Side-chain replacements in an antibody Fv against a bacterial DUF2185 protein

The target was a bacterial DUF2185 domain-containing protein, possibly just one domain of it.

Target sequence: MLRRVTKLNSERRKDDSWPFRDPPEVAVFISKKILSGEEWIYCVTHDADDGAWQFHPASGFISEDDVSIVSLRTVYQLDPSIESLVDLPLGHMAWRETQRNSWEIQKNET

The modelled site included hydrophobic strand residues (A27, F29, V67, I69, V70), acidic loop residues (E25, D50) and helical residues of mixed character (K32, L35, R73, T74).

Starting Fv: VH: DVQLQESGPSLVKPSQTLSLTCSVTGDSITSQIWSWIRKFPGNRLEYMGYVFNRRFSGYNPSLKSRISITRDTSKNQYYLDLNSVTTEDTATYYCANAFPFYWGQGTLVTVSA VL: DIVLTQSPATLSVTPGNSVSLSCRASQSVLEGLHWYQQKSHESPRLLIKYASELNSGIPSRFSGSGSGTDFTLSINSVETEDFGMYFCQQNLHSPYTFGGGTKLEIK

Numbering is sequential along each chain, not by an antibody scheme. Binder residues are marked heavy or light, and unmarked residues belong to the target. All structures and outcomes were computational predictions, and none was confirmed by experiment. Each design was built from and compared with the reference, meaning the best design so far, initially the starting Fv.

1. Heavy Q to R at position 32 and light S to T at position 94 gave a far better predicted binder. The serine had only grazed K32 and S68. In a shifted pose, the threonine hydrogen-bonded to both through its backbone, bonded to the V67 backbone and packed against I69. Neighbouring light L92 and light H93 also gained contacts. Heavy position 32 had no steady contact either way, so the light loop seemed the likelier cause, though neither replacement was isolated. Both were kept.

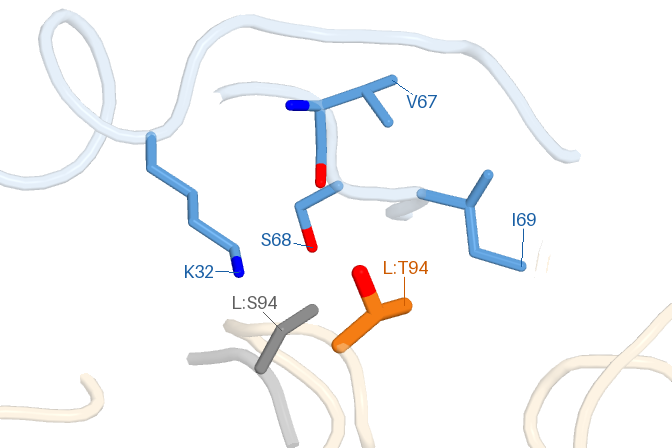
Light S to T at position 94, with the old side chain gray, the new one orange, and target K32, V67, S68 and I69 blue. Each close-up shows one of several predicted models, with close polar atoms joined by dashes; some don't hold up in repeat predictions, and the text doesn't count them.

2. With heavy F to I at position 52 and light Y to L at position 96, predicted affinity decreased sharply. The phenylalanine had rested against F29 and D50, and the tyrosine had hydrogen-bonded to the I69 backbone, which a leucine side chain cannot do. The new complex could not be modelled reliably, so any loss of those contacts was an inference. The reference stood.

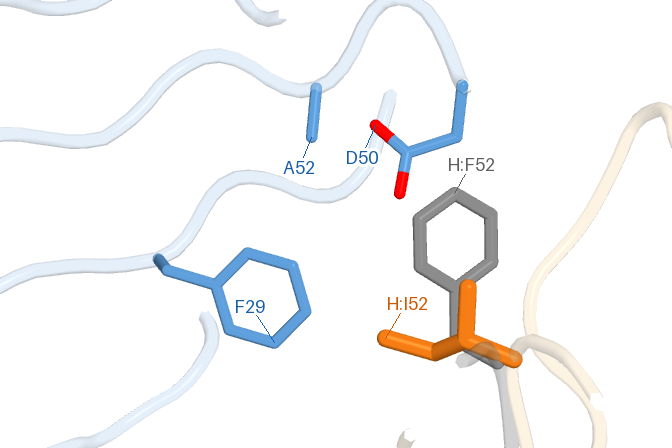
Heavy F to I at position 52, overlaid on the reference pose beside target F29, D50 and A52.

3. Heavy I to Y at position 33 and heavy S to M at position 57 made a much poorer predicted binder and were dropped. The isoleucine had sat against A27, F29 and I69, while the serine had just brushed E64. A bulky tyrosine may have crowded that hydrophobic patch, but there was no dependable pose to check.

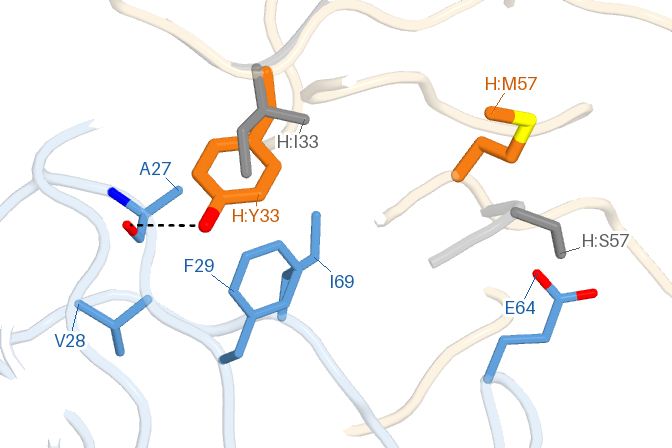
Heavy I to Y at position 33 and S to M at position 57, with target A27, F29, E64 and I69.

4. Predicted affinity increased with heavy F to W at position 56 and light H to V at position 93. Where the phenylalanine in CDR-H2 had touched F29, the tryptophan also reached Q54, F61 and V67. The valine packed against K32 as the histidine had. Broader coverage by the indole ring was a plausible explanation, although the valine may have contributed. This became the reference.

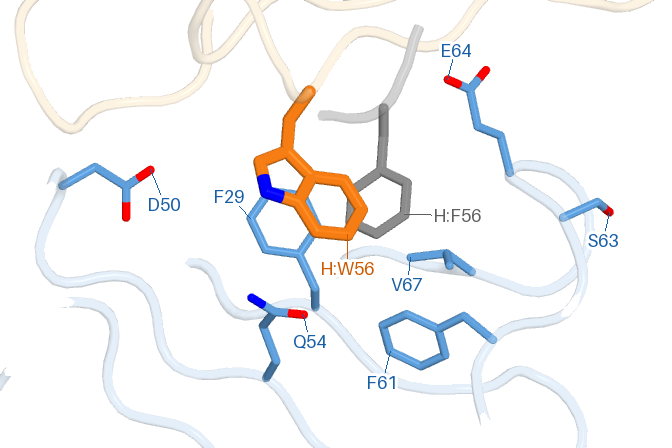
Heavy F to W at position 56, with target F29, Q54, F61 and V67.

5. Light Y to Q at position 50 and light L to V at position 92 produced a far poorer predicted binder. The CDR-L2 tyrosine had hydrogen-bonded to E25 and S71 and lain against R73, whereas glutamine only skimmed R73, T74 and Q77. The valine preserved the leucine's contacts with L35 and S68, but heavy W56 lost F61. These losses may have acted together. Neither replacement was kept.

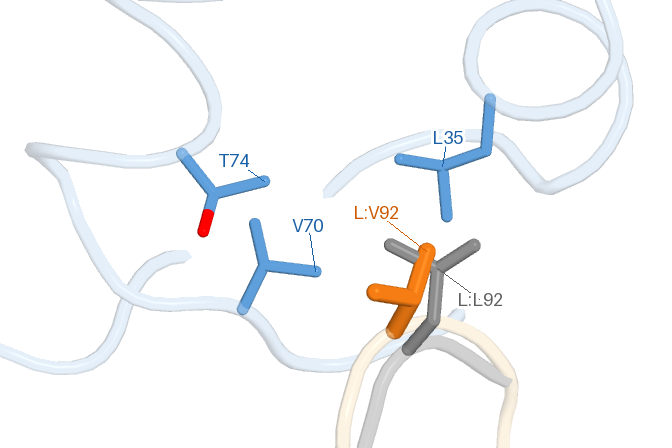
Light L to V at position 92, with target L35, V70 and T74.

6. Light K to R at position 49 and light Y to D at position 50 greatly decreased predicted affinity. The framework lysine had been in marginal contact with E25, and neither new residue held a steady contact. Aspartate might have seemed a natural partner for R73, but no salt bridge replaced the tyrosine's packing and hydrogen bonds, perhaps because it was too short. The reference was unchanged.

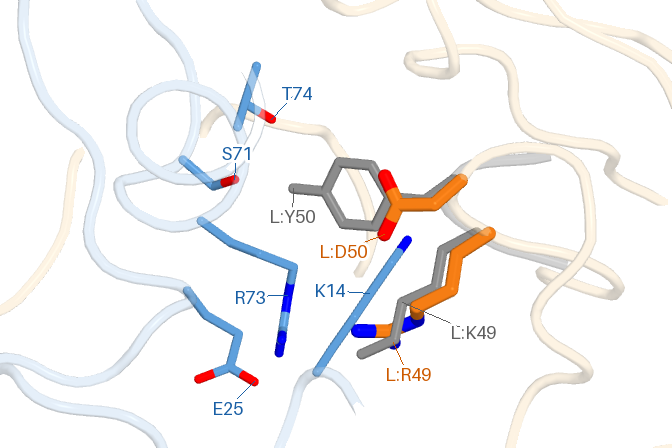
Light K to R at position 49 and Y to D at position 50, with target E25, S71 and R73.

7. Light G to D at position 32 and light L to F at position 92 gave a better predicted binder. The glycine had made no steady contact, while aspartate packed against and hydrogen-bonded to T74. The phenylalanine retained L35 and added T74, though the backbone bond to S68 was lost. Nearby, light L30 reached L78, light V93 reached L35 and light T94 gained a bond to S68. Fuller coverage of the helical residues probably helped, and both replacements were carried forward.

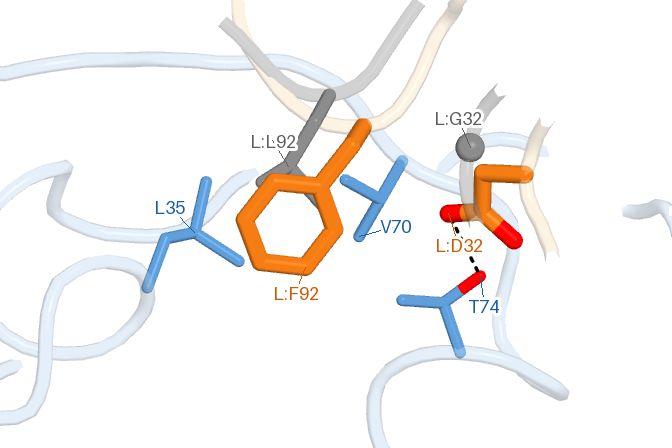
Light G to D at position 32 and L to F at position 92, with target L35, V70 and T74.

8. Predicted affinity decreased with heavy F to I at both positions 99 and 101. In CDR-H3, heavy F99 had spanned E25, A27, V70 and S71, but isoleucine reached only I69 and V70. Heavy position 101 lost its faint touch on E25, heavy I33 lost F29 and heavy F52 lost D50. Hydrophobicity alone apparently did not substitute for the broad rings, and the reference stayed.

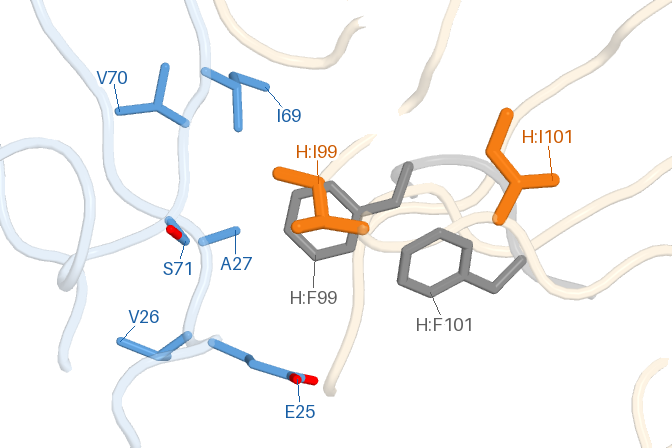
Heavy F to I at positions 99 and 101, with target E25, A27, I69, V70 and S71.

9. Heavy F to Q at position 99 with light V to P at position 93 was a much poorer predicted binder. Glutamine traded the ring's packing for a hydrogen bond to the E25 backbone. Proline only grazed L35 and S68, where valine had packed against K32 and L35. The new bond presumably could not repay the packing lost by both CDR3 loops, and the pair was discarded.

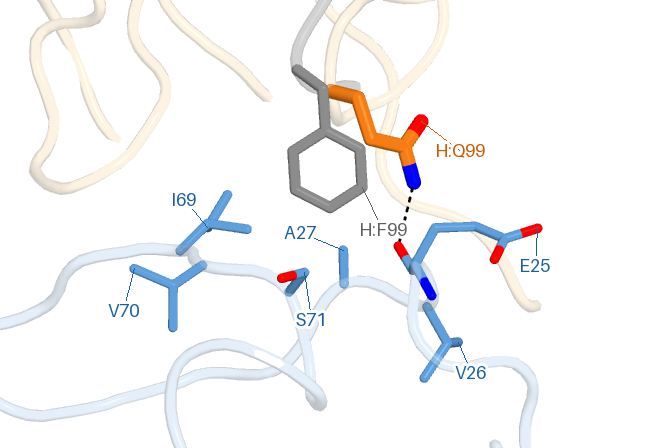
Heavy F to Q at position 99, with target E25, A27, V70 and S71.

10. Heavy R to Q at position 55 and light L to I at position 30 left predicted affinity about the same. The arginine's salt bridges to D47 and D50 disappeared. Light position 30 moved from L78 to Q77, and light F92 picked up L78. Either the bridges were worth little, as is common near solvent, or the new packing offset them. The reference was retained.

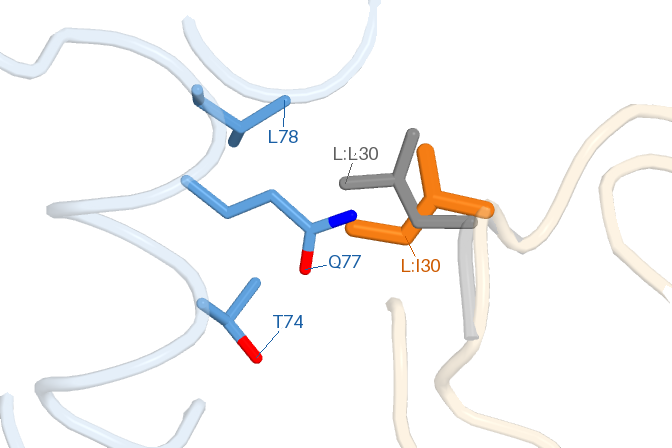
Light L to I at position 30, with target T74, Q77 and L78.

11. Heavy I to V at position 33 and heavy R to E at position 54 increased predicted affinity. The smaller valine packed against A27 instead of F29 and I69, while heavy position 54 had no steady contact with either charge. An easier fit was conceivable, but the contacts did not clearly explain the gain. Both replacements entered the reference.

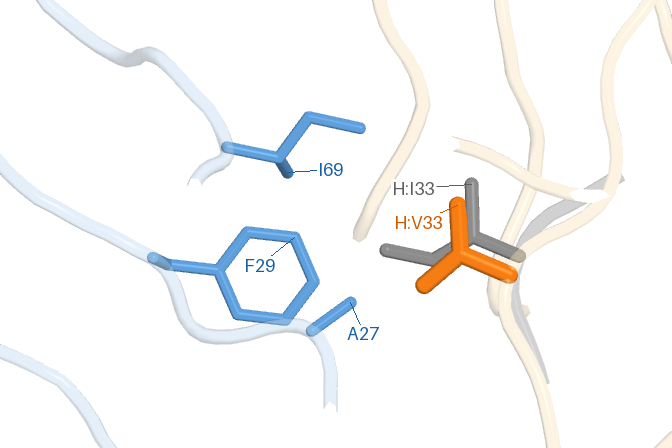
Heavy I to V at position 33, with target A27, F29 and I69.

12. Heavy V to A at position 33 and heavy A to S at position 98 yielded a comparable predicted binder and were not adopted. The valine's packing on A27 dwindled to glancing contact with A27 and I69, and heavy position 98 lost its slight touch on I69. Heavy Y50 gained contact with F29, possibly compensating.

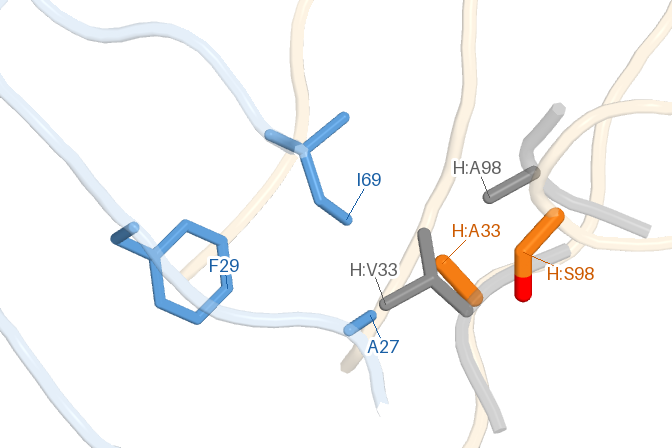
Heavy V to A at position 33 and A to S at position 98, with target A27, F29 and I69.

13. After heavy F to D at position 52 and light Y to S at position 96, predicted affinity decreased steeply. The aspartate still touched F29 but put a negative charge close to D50, where the ring had packed. The serine lost the tyrosine's packing on I69 and its bond to that residue's backbone. Repulsion and the lost anchor probably both mattered. The reference stood.

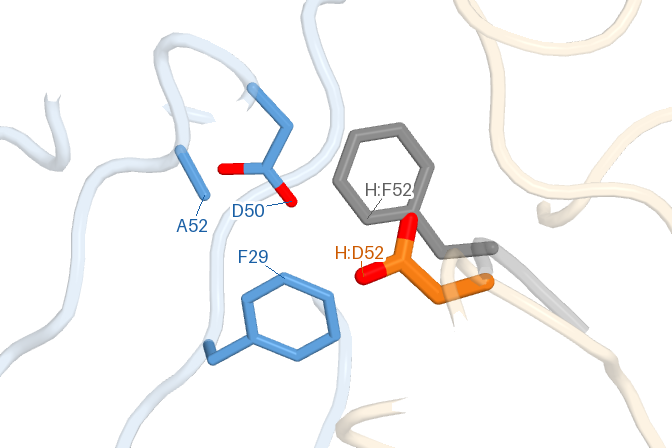
Heavy F to D at position 52, with target F29, D50 and A52.

14. Heavy F to L at position 101 and light V to A at position 93 made a poorer predicted binder. The leucine gave up only a marginal contact with E25, but alanine lost the valine's packing against K32 and L35. Several other contacts rearranged, including heavy W56 leaving V67, so the cost may have been spread across the interface. Neither replacement was kept.

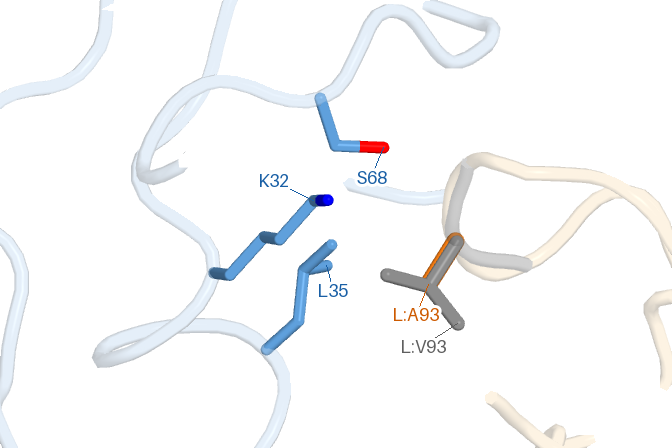
Light V to A at position 93, with target K32, L35 and S68.

15. Heavy F to N at position 99 and light Y to T at position 50 caused a large decrease in predicted affinity. Asparagine merely brushed E25, giving up the ring's contacts with A27, V70 and S71. Threonine still packed against R73 and added a hydrogen bond to it. That pointed toward the heavy replacement as the larger cost, without proving it. The reference remained.

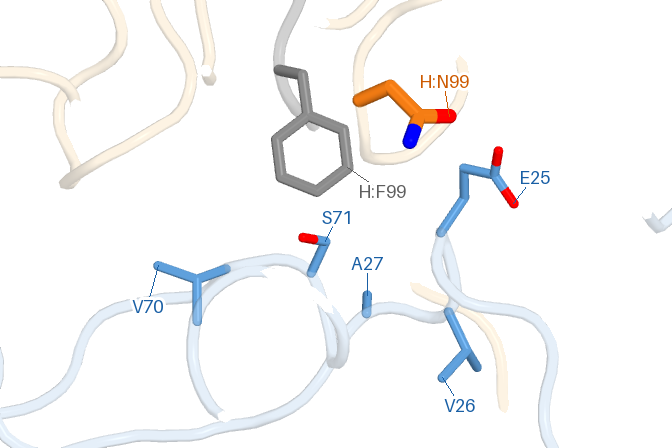
Heavy F to N at position 99, with target E25, A27, V70 and S71.

16. Heavy F to K at position 101 with light Y to Q at position 50 was a far poorer predicted binder and was set aside. The phenylalanine had scarcely touched E25, and the tyrosine had lain against R73. No trustworthy pose emerged, so the cause could not be read from new contacts.

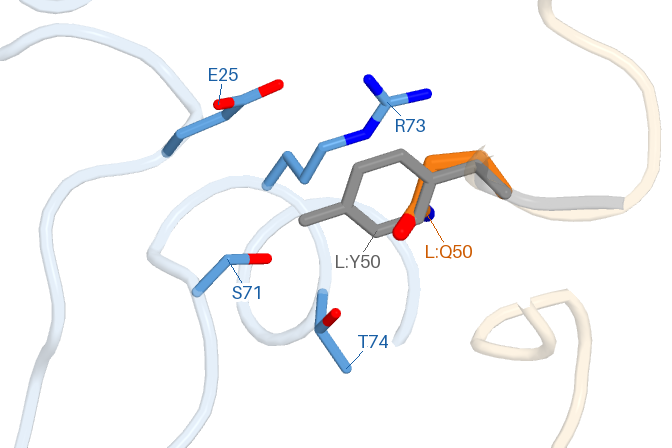
Light Y to Q at position 50, overlaid on the reference pose beside target E25, S71, R73 and T74.

17. Heavy F to W at position 52 and light Y to Q at position 50 left predicted affinity essentially unchanged. Tryptophan covered A27, V28, F29 and I69, where phenylalanine had met F29 and D50. Glutamine only grazed R73, heavy N53 lost its bond to D50, and heavy W56 exchanged Q54 and F61 for E64. Since the same glutamine had accompanied large decreases in designs 5 and 16, the tryptophan may have offset a cost, but neither was tested alone. The reference was kept.

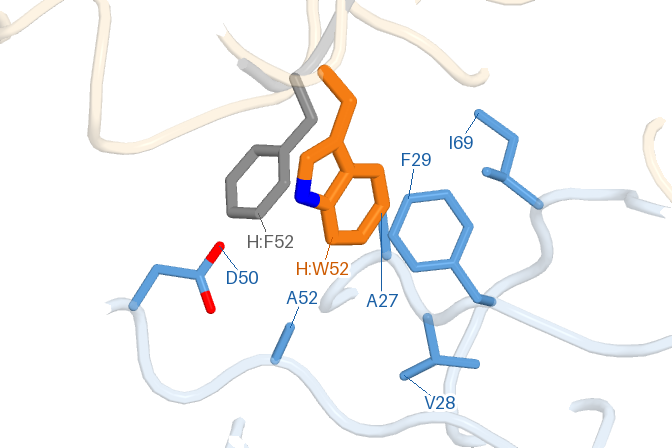
Heavy F to W at position 52, with target A27, V28, F29, D50 and I69.

The best overall was design 11, a far better predicted binder than the start, with a confidently modelled interface. It carried the replacements from designs 1, 4, 7 and 11: heavy R32, V33, E54 and W56, and light D32, F92, V93 and T94.

Final Fv: VH: DVQLQESGPSLVKPSQTLSLTCSVTGDSITSRVWSWIRKFPGNRLEYMGYVFNERWSGYNPSLKSRISITRDTSKNQYYLDLNSVTTEDTATYYCANAFPFYWGQGTLVTVSA VL: DIVLTQSPATLSVTPGNSVSLSCRASQSVLEDLHWYQQKSHESPRLLIKYASELNSGIPSRFSGSGSGTDFTLSINSVETEDFGMYFCQQNFVTPYTFGGGTKLEIK

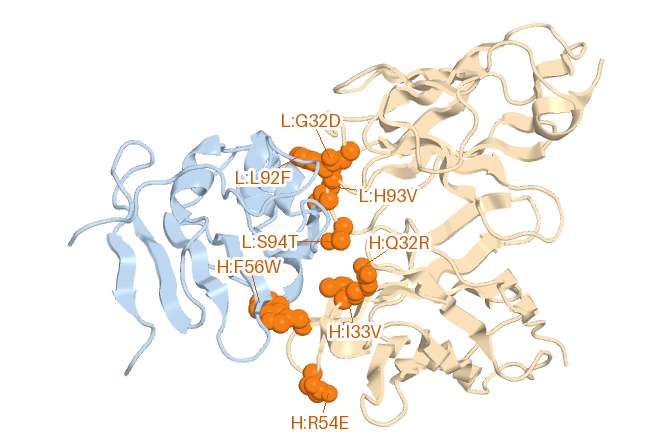
The final complex, with the target pale blue, the binder pale orange and side chains that differ from the start as orange spheres.

For this target, the predictions favored aromatic cover over the hydrophobic strands: heavy F52 and heavy W56 around F29, and heavy F99 across A27, V70 and S71. Beside them, heavy position 33 suited a small hydrophobic residue such as valine. In CDR-L3, light T94 and light Y96 supplied hydrogen bonds along V67 to I69, while light F92 and light V93 packed against L35. Light D32 offered a polar partner for T74, and tyrosine remained the safest choice at light position 50, against R73.

The predictions disfavored designs with aliphatic or polar residues at heavy positions 52 and 99, especially an acid facing D50. They also disfavored those with tyrosine at heavy position 33, alanine or proline at light position 93, or the loss of light Y96 or heavy F101. Because replacements always came in pairs, each preference was an inference, but broad packing generally looked more valuable than an isolated new hydrogen bond.